# Reading a minibinder's interface with thymidylate kinase

The starting design is a 63-residue helical minibinder that rests its second and third helices against thymidylate kinase from the Terrabacteria group. All structures here are computed, so every effect on binding is a prediction rather than a measurement.

Target sequence: MGGLLITFEGPEGCGKTTMARWLAGTLQEKGLRVLLTREPGGTPLGEAIRELLHAHEQAEMVARAEALLFCAARAQLVERVIRPFLMAGGIVISDRYADSTLAYQGYGRGLDLEELRRLNRFATGGLQPDLTFLLDVEVEQGLARRRASGEAWTRLDAMDLAFHQRVREGYLALAAAEPARWVVIDASQPMEAVQAAIRAHLADRLGLRIE

Starting binder: MFSEEDKEEALELIKEGDLDEYDDLLSNFLQSMAYGKDPSKEAFKAYQYFYNLRIEYYDKKDD

Predicted complex (target, then binder):
């Protein structure tokens, strides 16, 4: 019996990294076998790709190249880290996963969603999350949080407002299409309320109680 | 599997920036957990710690 793959998705500044880190720590304190990872990255190859994808020097990167680079990083992460950790019986929490490519390169950049779904299936070997949390926040609020965070402003952050709005709407459409796998959480709420919602859904959807 | 000596070596490797050897150690550790005997909760905690330490190293490179 394999473990569980739980993913966090959302527009920029939605709090994914903070909530993913919190959940991983909470599950670990409860004695569960947990790994926190992220995309793009999580492997040496993936971290090199992450640098390329974030670099402002690559502003001319076409959407197809962007999608292929994300999926190359994803393939490496799945084969070398996620699948083996799940095989060992662990829980993997990923800060972004295959749905990000549909939201960003599909809805955001305008690539064909069916082609991207085939590409994702190839890259992941068909590995799907057991549960995906969409941390939803209005785009302007999320970008303001990103600017205030002190984290490096990436090439994708610098895309215009309309792009980020298409990404958010894409996430909402993806979640609406698969309500059994997705949970939409209002990330404009205080941190404690977001945490409480995550706890409730883990208990309801996966039987994981983390008081 | 991932002894105290392995932990000390990993800490020294990452302090010195010897990521190739660090990555080999970490890969071997994960393989033993995935394909070996039932790993302990301590093994999972150790793997998570050193896996995330490498990510922190890469995040500092962005500075």
């Amino acid at each position: 019996m394999g473990g569980l793959l739980i993913t966090f998705e959302g527009p920029e500044g939605c709090g994914k990294t903070t909530m993913a880190r919190w959940l991983a720590g909470t599950l670990q304190e409860k004695g569960l076998r947990v790994l926190l990872t992220r995309e793009p990255g999580g492997t040496p190859l993936g971290e090199a790709i992450r640098e390329l994808l974030h670099a402002h020097e690559q502003a001319e990167m076409v959407a197809r190249a962007e999608a292929l680079l994300f999926c190359a990083a994803r393939a490496q992460l799945v084969e070398r880290v996620i699948r083996p950790f799940l095989m060992a019986g662990g829980i993997v929490i990923s800060d972004r996963y295959a749905d990000s490519t549909l939201a960003y390169q599909g809805y955001g950049r305008g690539l064909d969603l069916e082609e991207l779904r085939r590409l994702n299936r190839f890259a992941t070997g068909g590995l799907q999350p057991d549960l995906t949390f969409l941390l939803d926040v209005e785009v302007e609020q999320g970008l303001a949080r990103r600017r205030a965070s002190g984290e490096a402003w990436t090439r994708l952050d610098a895309m215009d407002l309309a792009f980020h709005q298409r990404v958010r709407e894409g996430y909402l459409a993806l979640a609406a299409a698969e309500p059994a796998r997705w949970v939409v959480i209002d990330a404009s709420q205080p941190m404690e309320a977001v945490q409480a919602a995550i706890r409730a859904h883990l208990a309801d959807r996966l039987g994981l109680r983390i008081e | 599997m991932f002894s105290e000596e392995d932990k000390e070596e990993a800490l020294e490797l990452i302090k010195e920036g010897d990521l190739d050897e660090y990555d080999d150690l970490l890969s071997n550790f994960l393989q033993s957990m995935a394909y070996g005997k039932d790993p302990s909760k301590e093994a999972f905690k150790a793997y998570q710690y050193f896996y995330n330490l490498r990510i922190e190293y890469y995040d500092k490179k962005d500075d």

On helix 2, binder L30, A34 and Y35 cover a nonpolar patch formed by target V81, P84, F85 and M87. Helix 3 lays F44, Y47, Y51 and Y58 along the surface, ending near the target's charged R38, E47 and E51. Each design below modifies the parent sequence, meaning the best binder so far.

## The contact faces of helices 2 and 3

Is the binder predicted to be worse after A34→N?

Result: Yes, far worse. Binder A34, on helix 2, sits against target P84, and with asparagine there the binder has no reliable placement. A short polar amide may be a poor neighbor for the proline ring.

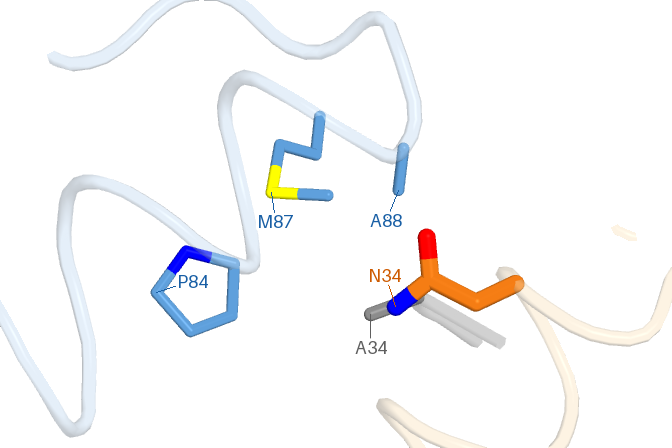
A34→N near target P84, M87 and A88, with the old side chain gray, the new one orange and target residues blue. Dashes in these pictures mark polar contacts in a single prediction; the description keeps to bonds found in a majority of the models.

Is modeled binding improved by D23→T + Y58→N?

Result: It appears not; it worsens sharply. In the parent, D23 on helix 2 and Y58 on helix 3 both touch target P44, and Y58 also meets target E47. The variant yields no trustworthy complex. Lost cover around that proline could be responsible, but neither change is isolated.

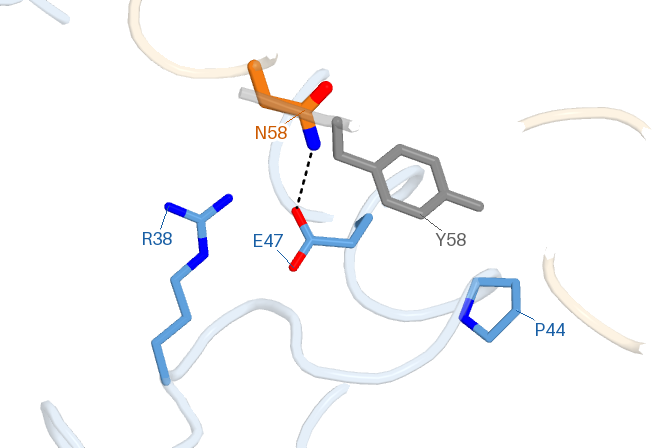
Y58→N beside target R38, P44 and E47.

What is the impact of M33→Y + Y51→I on predicted binding strength?

Result: It decreases greatly. Binder M33 only grazes target F85 and A88. Binder Y51 nestles among target L35, T37, G42 and V81, hydrogen bonding to T37 and the G42 backbone. An isoleucine side chain cannot make those bonds, which may explain why no convincing fit emerges, though added bulk at 33 could also contribute.

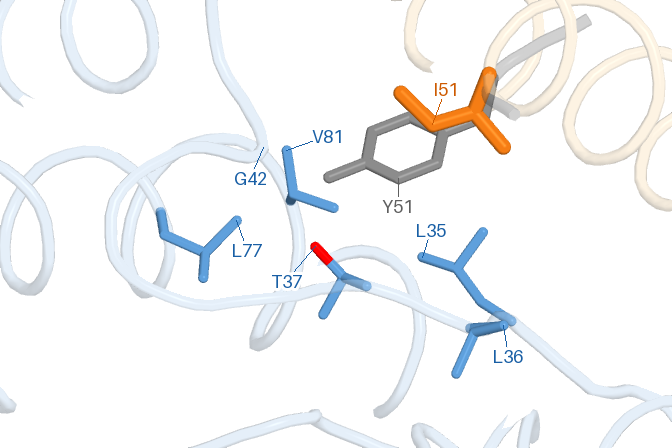
Y51→I laid onto the parent's pose, among target L35, T37, G42 and V81.

Does Y47→M + K61→Y undermine the parent's predicted binding?

Result: Yes, severely. On helix 3, binder Y47 lies against target L35 and F85, while K61 has no lasting contact. The variant's position is uncertain. Trading a flat ring for flexible methionine is the likelier cause, though the pair leaves that unproven.

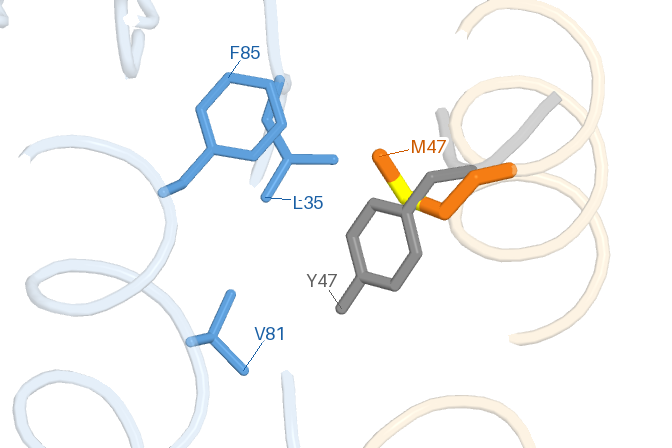
Y47→M beside target L35, V81 and F85.

Judge the I55→L design: does computed binding drop?

Result: No, it holds about steady. Binder I55, on helix 3, brushes target R38, G42 and E47, whereas leucine settles against G42. These similar hydrocarbons seem interchangeable here, and the starting design remains the parent.

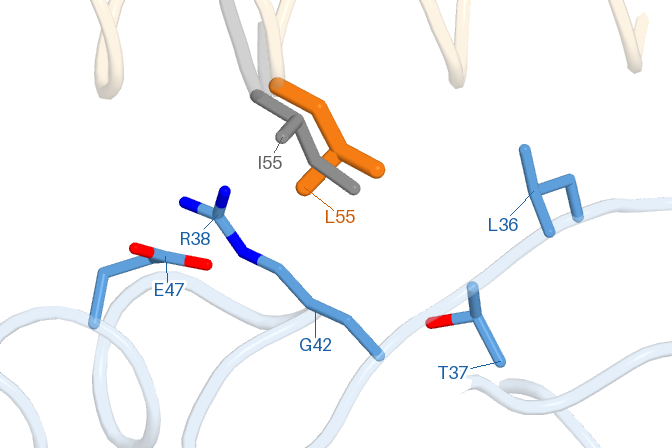
I55→L near target R38, G42 and E47.

Is the binder expected to be worse after A34→M + I55→T?

Result: Yes, it is worse. Methionine at 34 contacts target M87 instead of P84, and threonine at 55 only skims target R38. Binder S27 loses its hydrogen bond to target R80, and binder Y35 comes off target M87. Helix 2 may be seated less well, but either change could carry the cost.

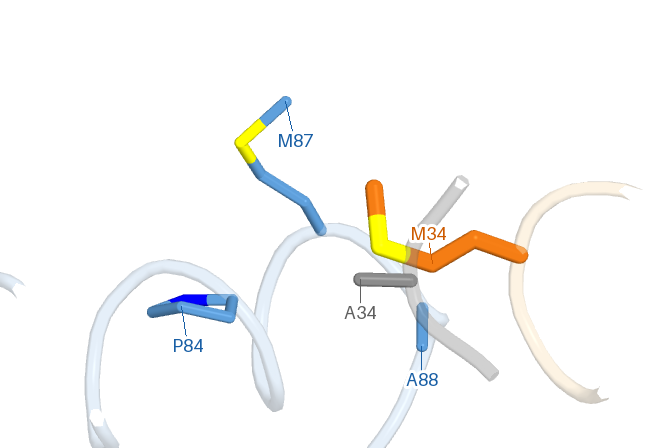
A34→M near target P84, M87 and A88.

## The end and middle of helix 3

Is predicted binding improved by M33→L + D62→R?

Result: It appears so. Binder D62, at the end of helix 3, holds a negative charge close to the target's negative E51. Arginine instead forms salt bridges with target E47 and E51, leans on E51 and hydrogen bonds to the E47 backbone. The gain comes despite nearby positive charges on target R38 and R50, and despite binder S27 losing its bond to target R80.

Binder L33 only grazes target A88, so the charge reversal is the more plausible explanation, although it is not tested alone. Both changes enter the parent sequence.

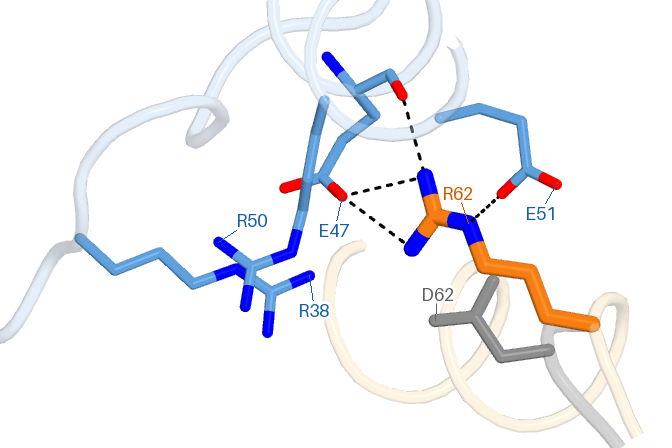
D62→R among target R38, E47, R50 and E51.

How does Q48→I + Y51→H affect computed binding strength?

Result: It decreases steeply. In the parent, binder Q48 hydrogen bonds to target Q28 and touches target L35, about a helical turn from binder Y51. Isoleucine removes the amide, histidine shortens the aromatic side chain, and no dependable binding arrangement remains. This design alone cannot separate their effects.

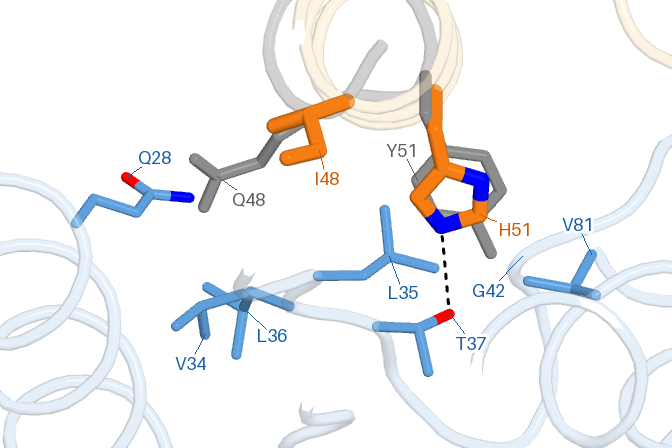
Q48→I + Y51→H near target Q28, L35, T37 and G42.

Does Y51→H alone undermine what the parent does well?

Result: No, predicted binding keeps pace. Histidine retains tyrosine's packing with target L35, T37, G42 and V81 and its hydrogen bond to T37, losing the bond to G42. Binder D23 and S27 gain polar contacts with target R80, while binder Q48 switches from target Q28 to the L36 backbone.

The previous drop therefore points to Q48→I, alone or in combination with histidine. The parent keeps Y51.

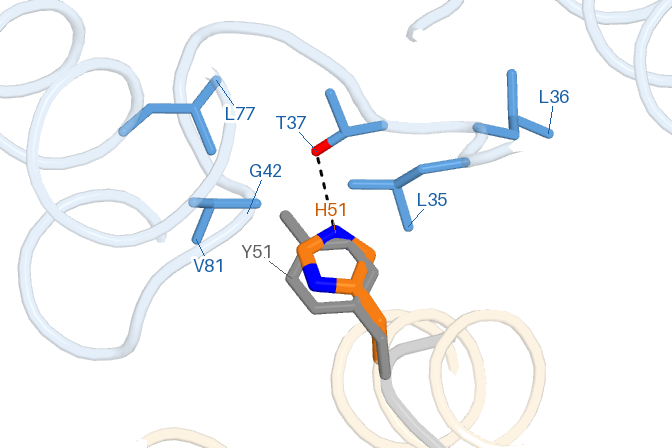
Y51→H among target L35, T37, G42 and V81.

Judge the Y58→H design: does modeled binding drop?

Result: Yes, by a wide margin. Histidine still touches target E47, but other contacts disappear: binder D23 with target P44, binder L30 with target V81, and binder R54's hydrogen bond to the target G42 backbone. New packing by binder I55 does not compensate. Tyrosine's larger ring may help set how both helices lie.

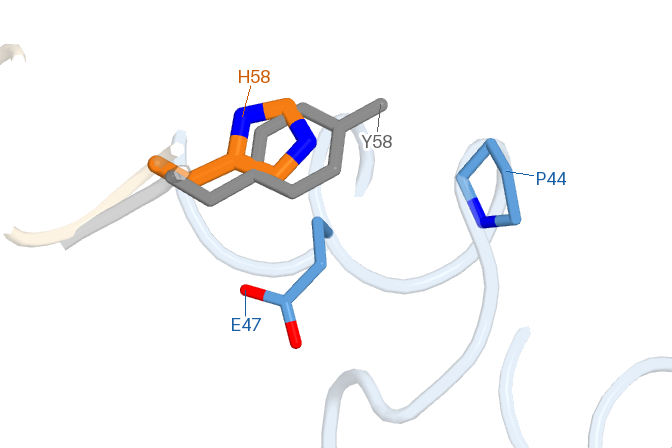
Y58→H beside target P44 and E47.

Is the binder predicted to be worse after Y49→E?

Result: Yes, it is worse. Neither residue at this helix 3 position makes steady contact with the target, so the contacts do not explain the loss. Tyrosine might support the binder's own fold.

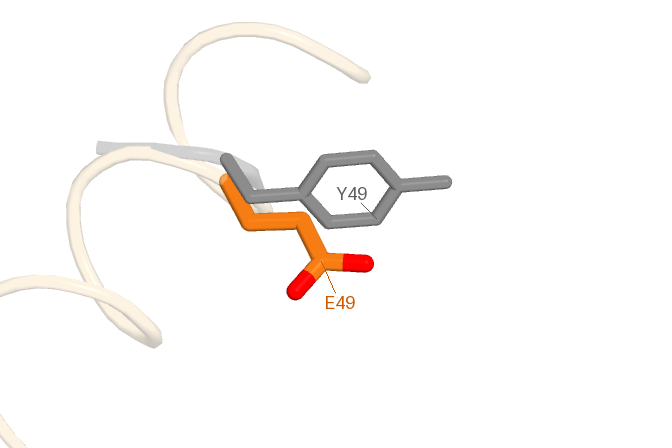
Y49→E, with no target residue close enough to be drawn.

## The connecting loop and its flanking helices

Is computed binding improved by P39→R + Y51→H?

Result: It appears not; little changes. In the binder's loop, P39 has only a glancing contact with target R33, which becomes a backbone hydrogen bond with arginine. Binder H51 again keeps the packing and the bond to target T37, supporting the idea that a smaller polar ring suffices. Neither change is kept.

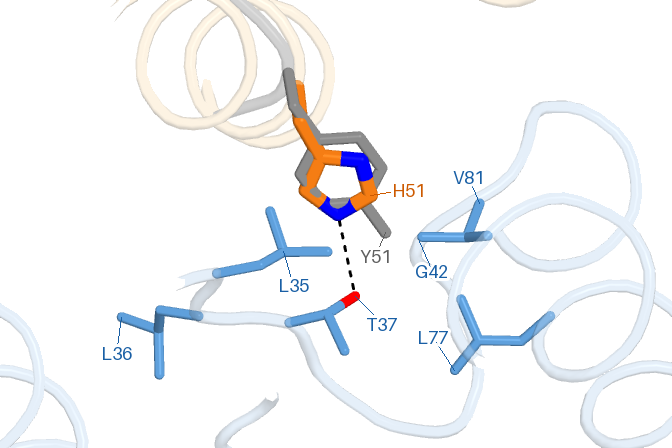
Y51→H, from the paired design, near target L35, T37, G42 and V81.

What does F44→Q + N52→R do to predicted binding strength?

Result: It decreases sharply. Binder F44, early in helix 3, fits against target R33, F85 and A88, while binder N52 scarcely reaches target L36. The variant cannot be placed with confidence. Glutamine probably covers the patch less well than phenylalanine, but a bulky arginine at 52 may also interfere.

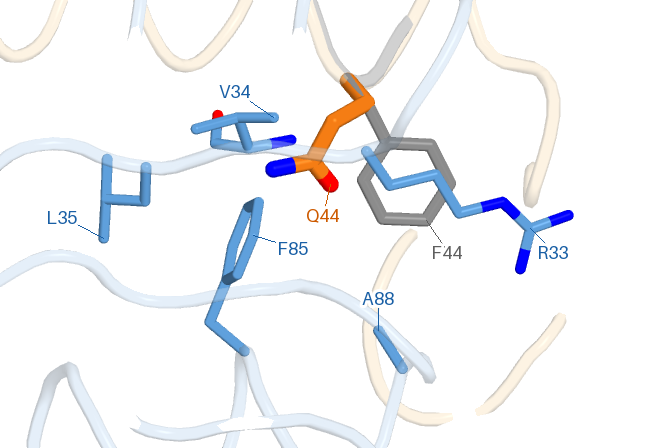
F44→Q laid onto the parent's pose, near target R33, F85 and A88.

Does Y58→I undermine the parent's modeled binding?

Result: Yes, badly. Isoleucine touches target P44 as well as E47, yet binder D23 again leaves target P44, and binder R54 again loses its bond to target G42. A small polar ring and a branched hydrocarbon share these losses, suggesting that tyrosine's size and shape matter more than simply making contact.

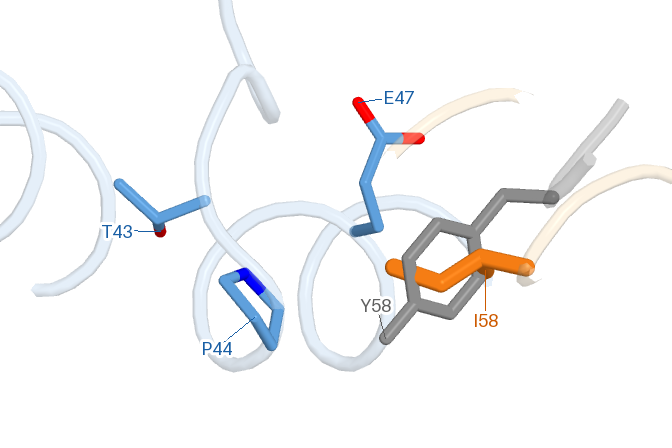
Y58→I beside target T43, P44 and E47.

Judge P39→R on its own: does expected binding drop?

Result: No, it stays about level. The loop arginine makes a backbone hydrogen bond with target R33, rests on target A88 and bonds to that residue's backbone. These additions bring no clear benefit, perhaps because water competes for them or the loop loses proline's rigidity. P39 stays.

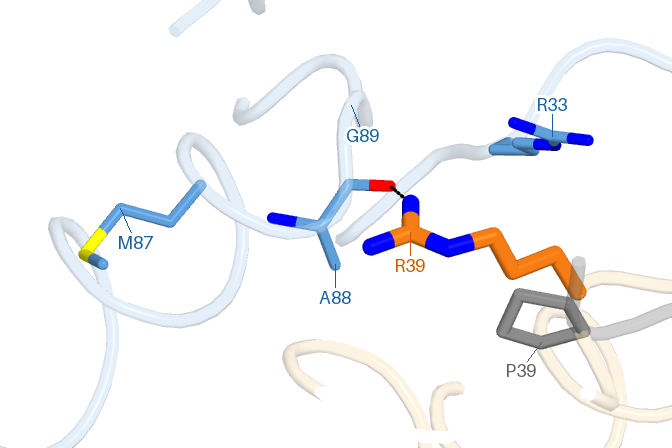
P39→R near target R33, M87, A88 and G89.

Is the binder predicted to be worse after A34→E?

Result: No, it is better. Glutamate keeps alanine's contact with target P84 and extends to target M87, which binder Y35 releases. Binder S27 regains its bond to target R80, and binder Q48 trades target Q28 for the L36 backbone. Both bond changes also accompany Y51→H without a gain, so they are unlikely to be the whole explanation.

No salt bridge appears at 34. Glutamate's methylene groups may span the patch while its charged tip stays in water, whereas asparagine is shorter and methionine, in its paired design, leaves target P84. A34→E joins the parent sequence.

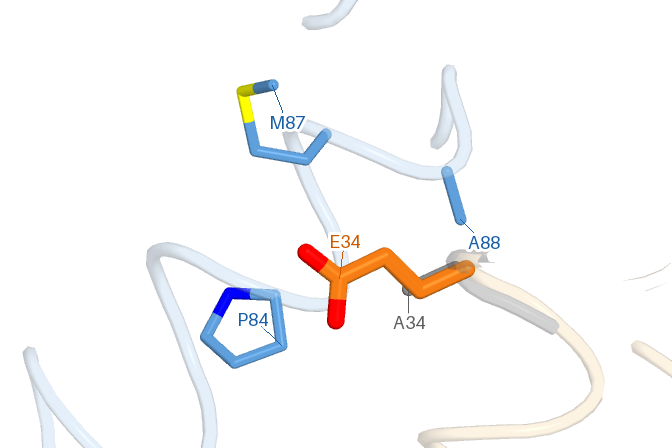
A34→E near target P84, M87 and A88.

Is modeled binding improved by I55→L in this new parent?

Result: It appears not; it is essentially unchanged. Binder residue 55 exchanges packing against target R38 for G42. Binder R62 gains packing with target E51, while binder R54 loses it with target P44. The trades seem to balance, and I55 stays.

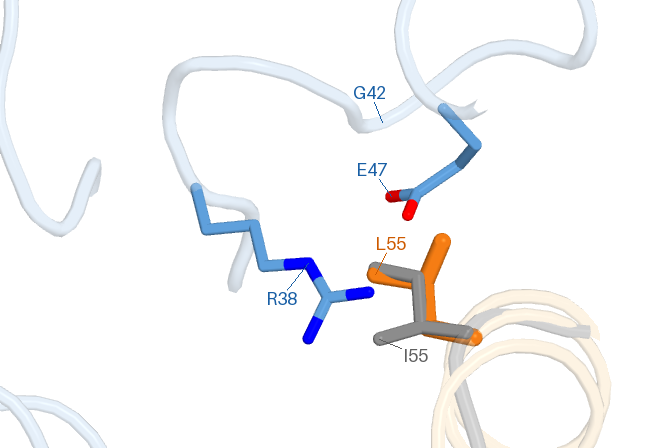
I55→L beside target R38, G42 and E47.

## What the target surface asks of a binder

The best design carries M33→L + A34→E + D62→R. It is predicted to bind far better than the start, with a confidently modeled interface.

Final binder: MFSEEDKEEALELIKEGDLDEYDDLLSNFLQSLEYGKDPSKEAFKAYQYFYNLRIEYYDKKRD

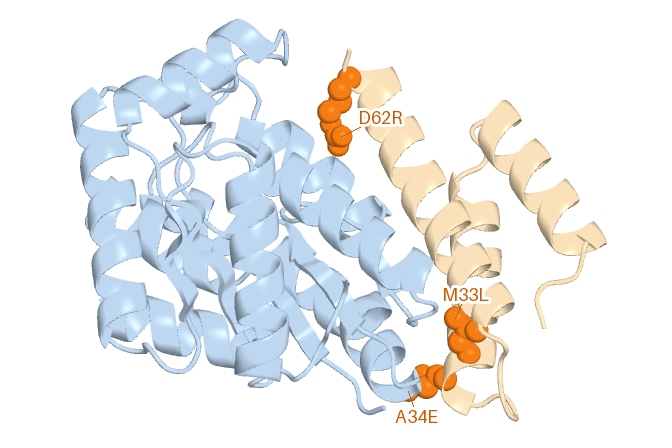
The final complex, with the target pale blue, the binder pale orange and side chains that differ from the start as orange spheres.

The predictions favor an aromatic stripe along binder helix 3: F44 against target R33, F85 and A88, Y47 against target L35 and F85, and Y58 against target E47. The evidence is firmest for Y58, since the others change only in pairs. Binder position 51 suits a ring that can hydrogen bond to target T37, either tyrosine or histidine, and position 48 appears to prefer a polar side chain such as glutamine.

On helix 2, the favored designs keep L30 on the target's nonpolar patch and use E34 to span target P84 and M87. At binder position 62, they favor a positive side chain facing target E47 and E51, a benefit seen together with L33. Binder position 55 accepts isoleucine or leucine, and 39 accepts proline or arginine.

The predictions argue against shrinking binder Y58, stripping rings from the aromatic stripe, placing asparagine at 34 or putting glutamate at 49. They also caution against judging a change by its own contacts, since a side chain can touch more of the target while the rest of the interface loosens.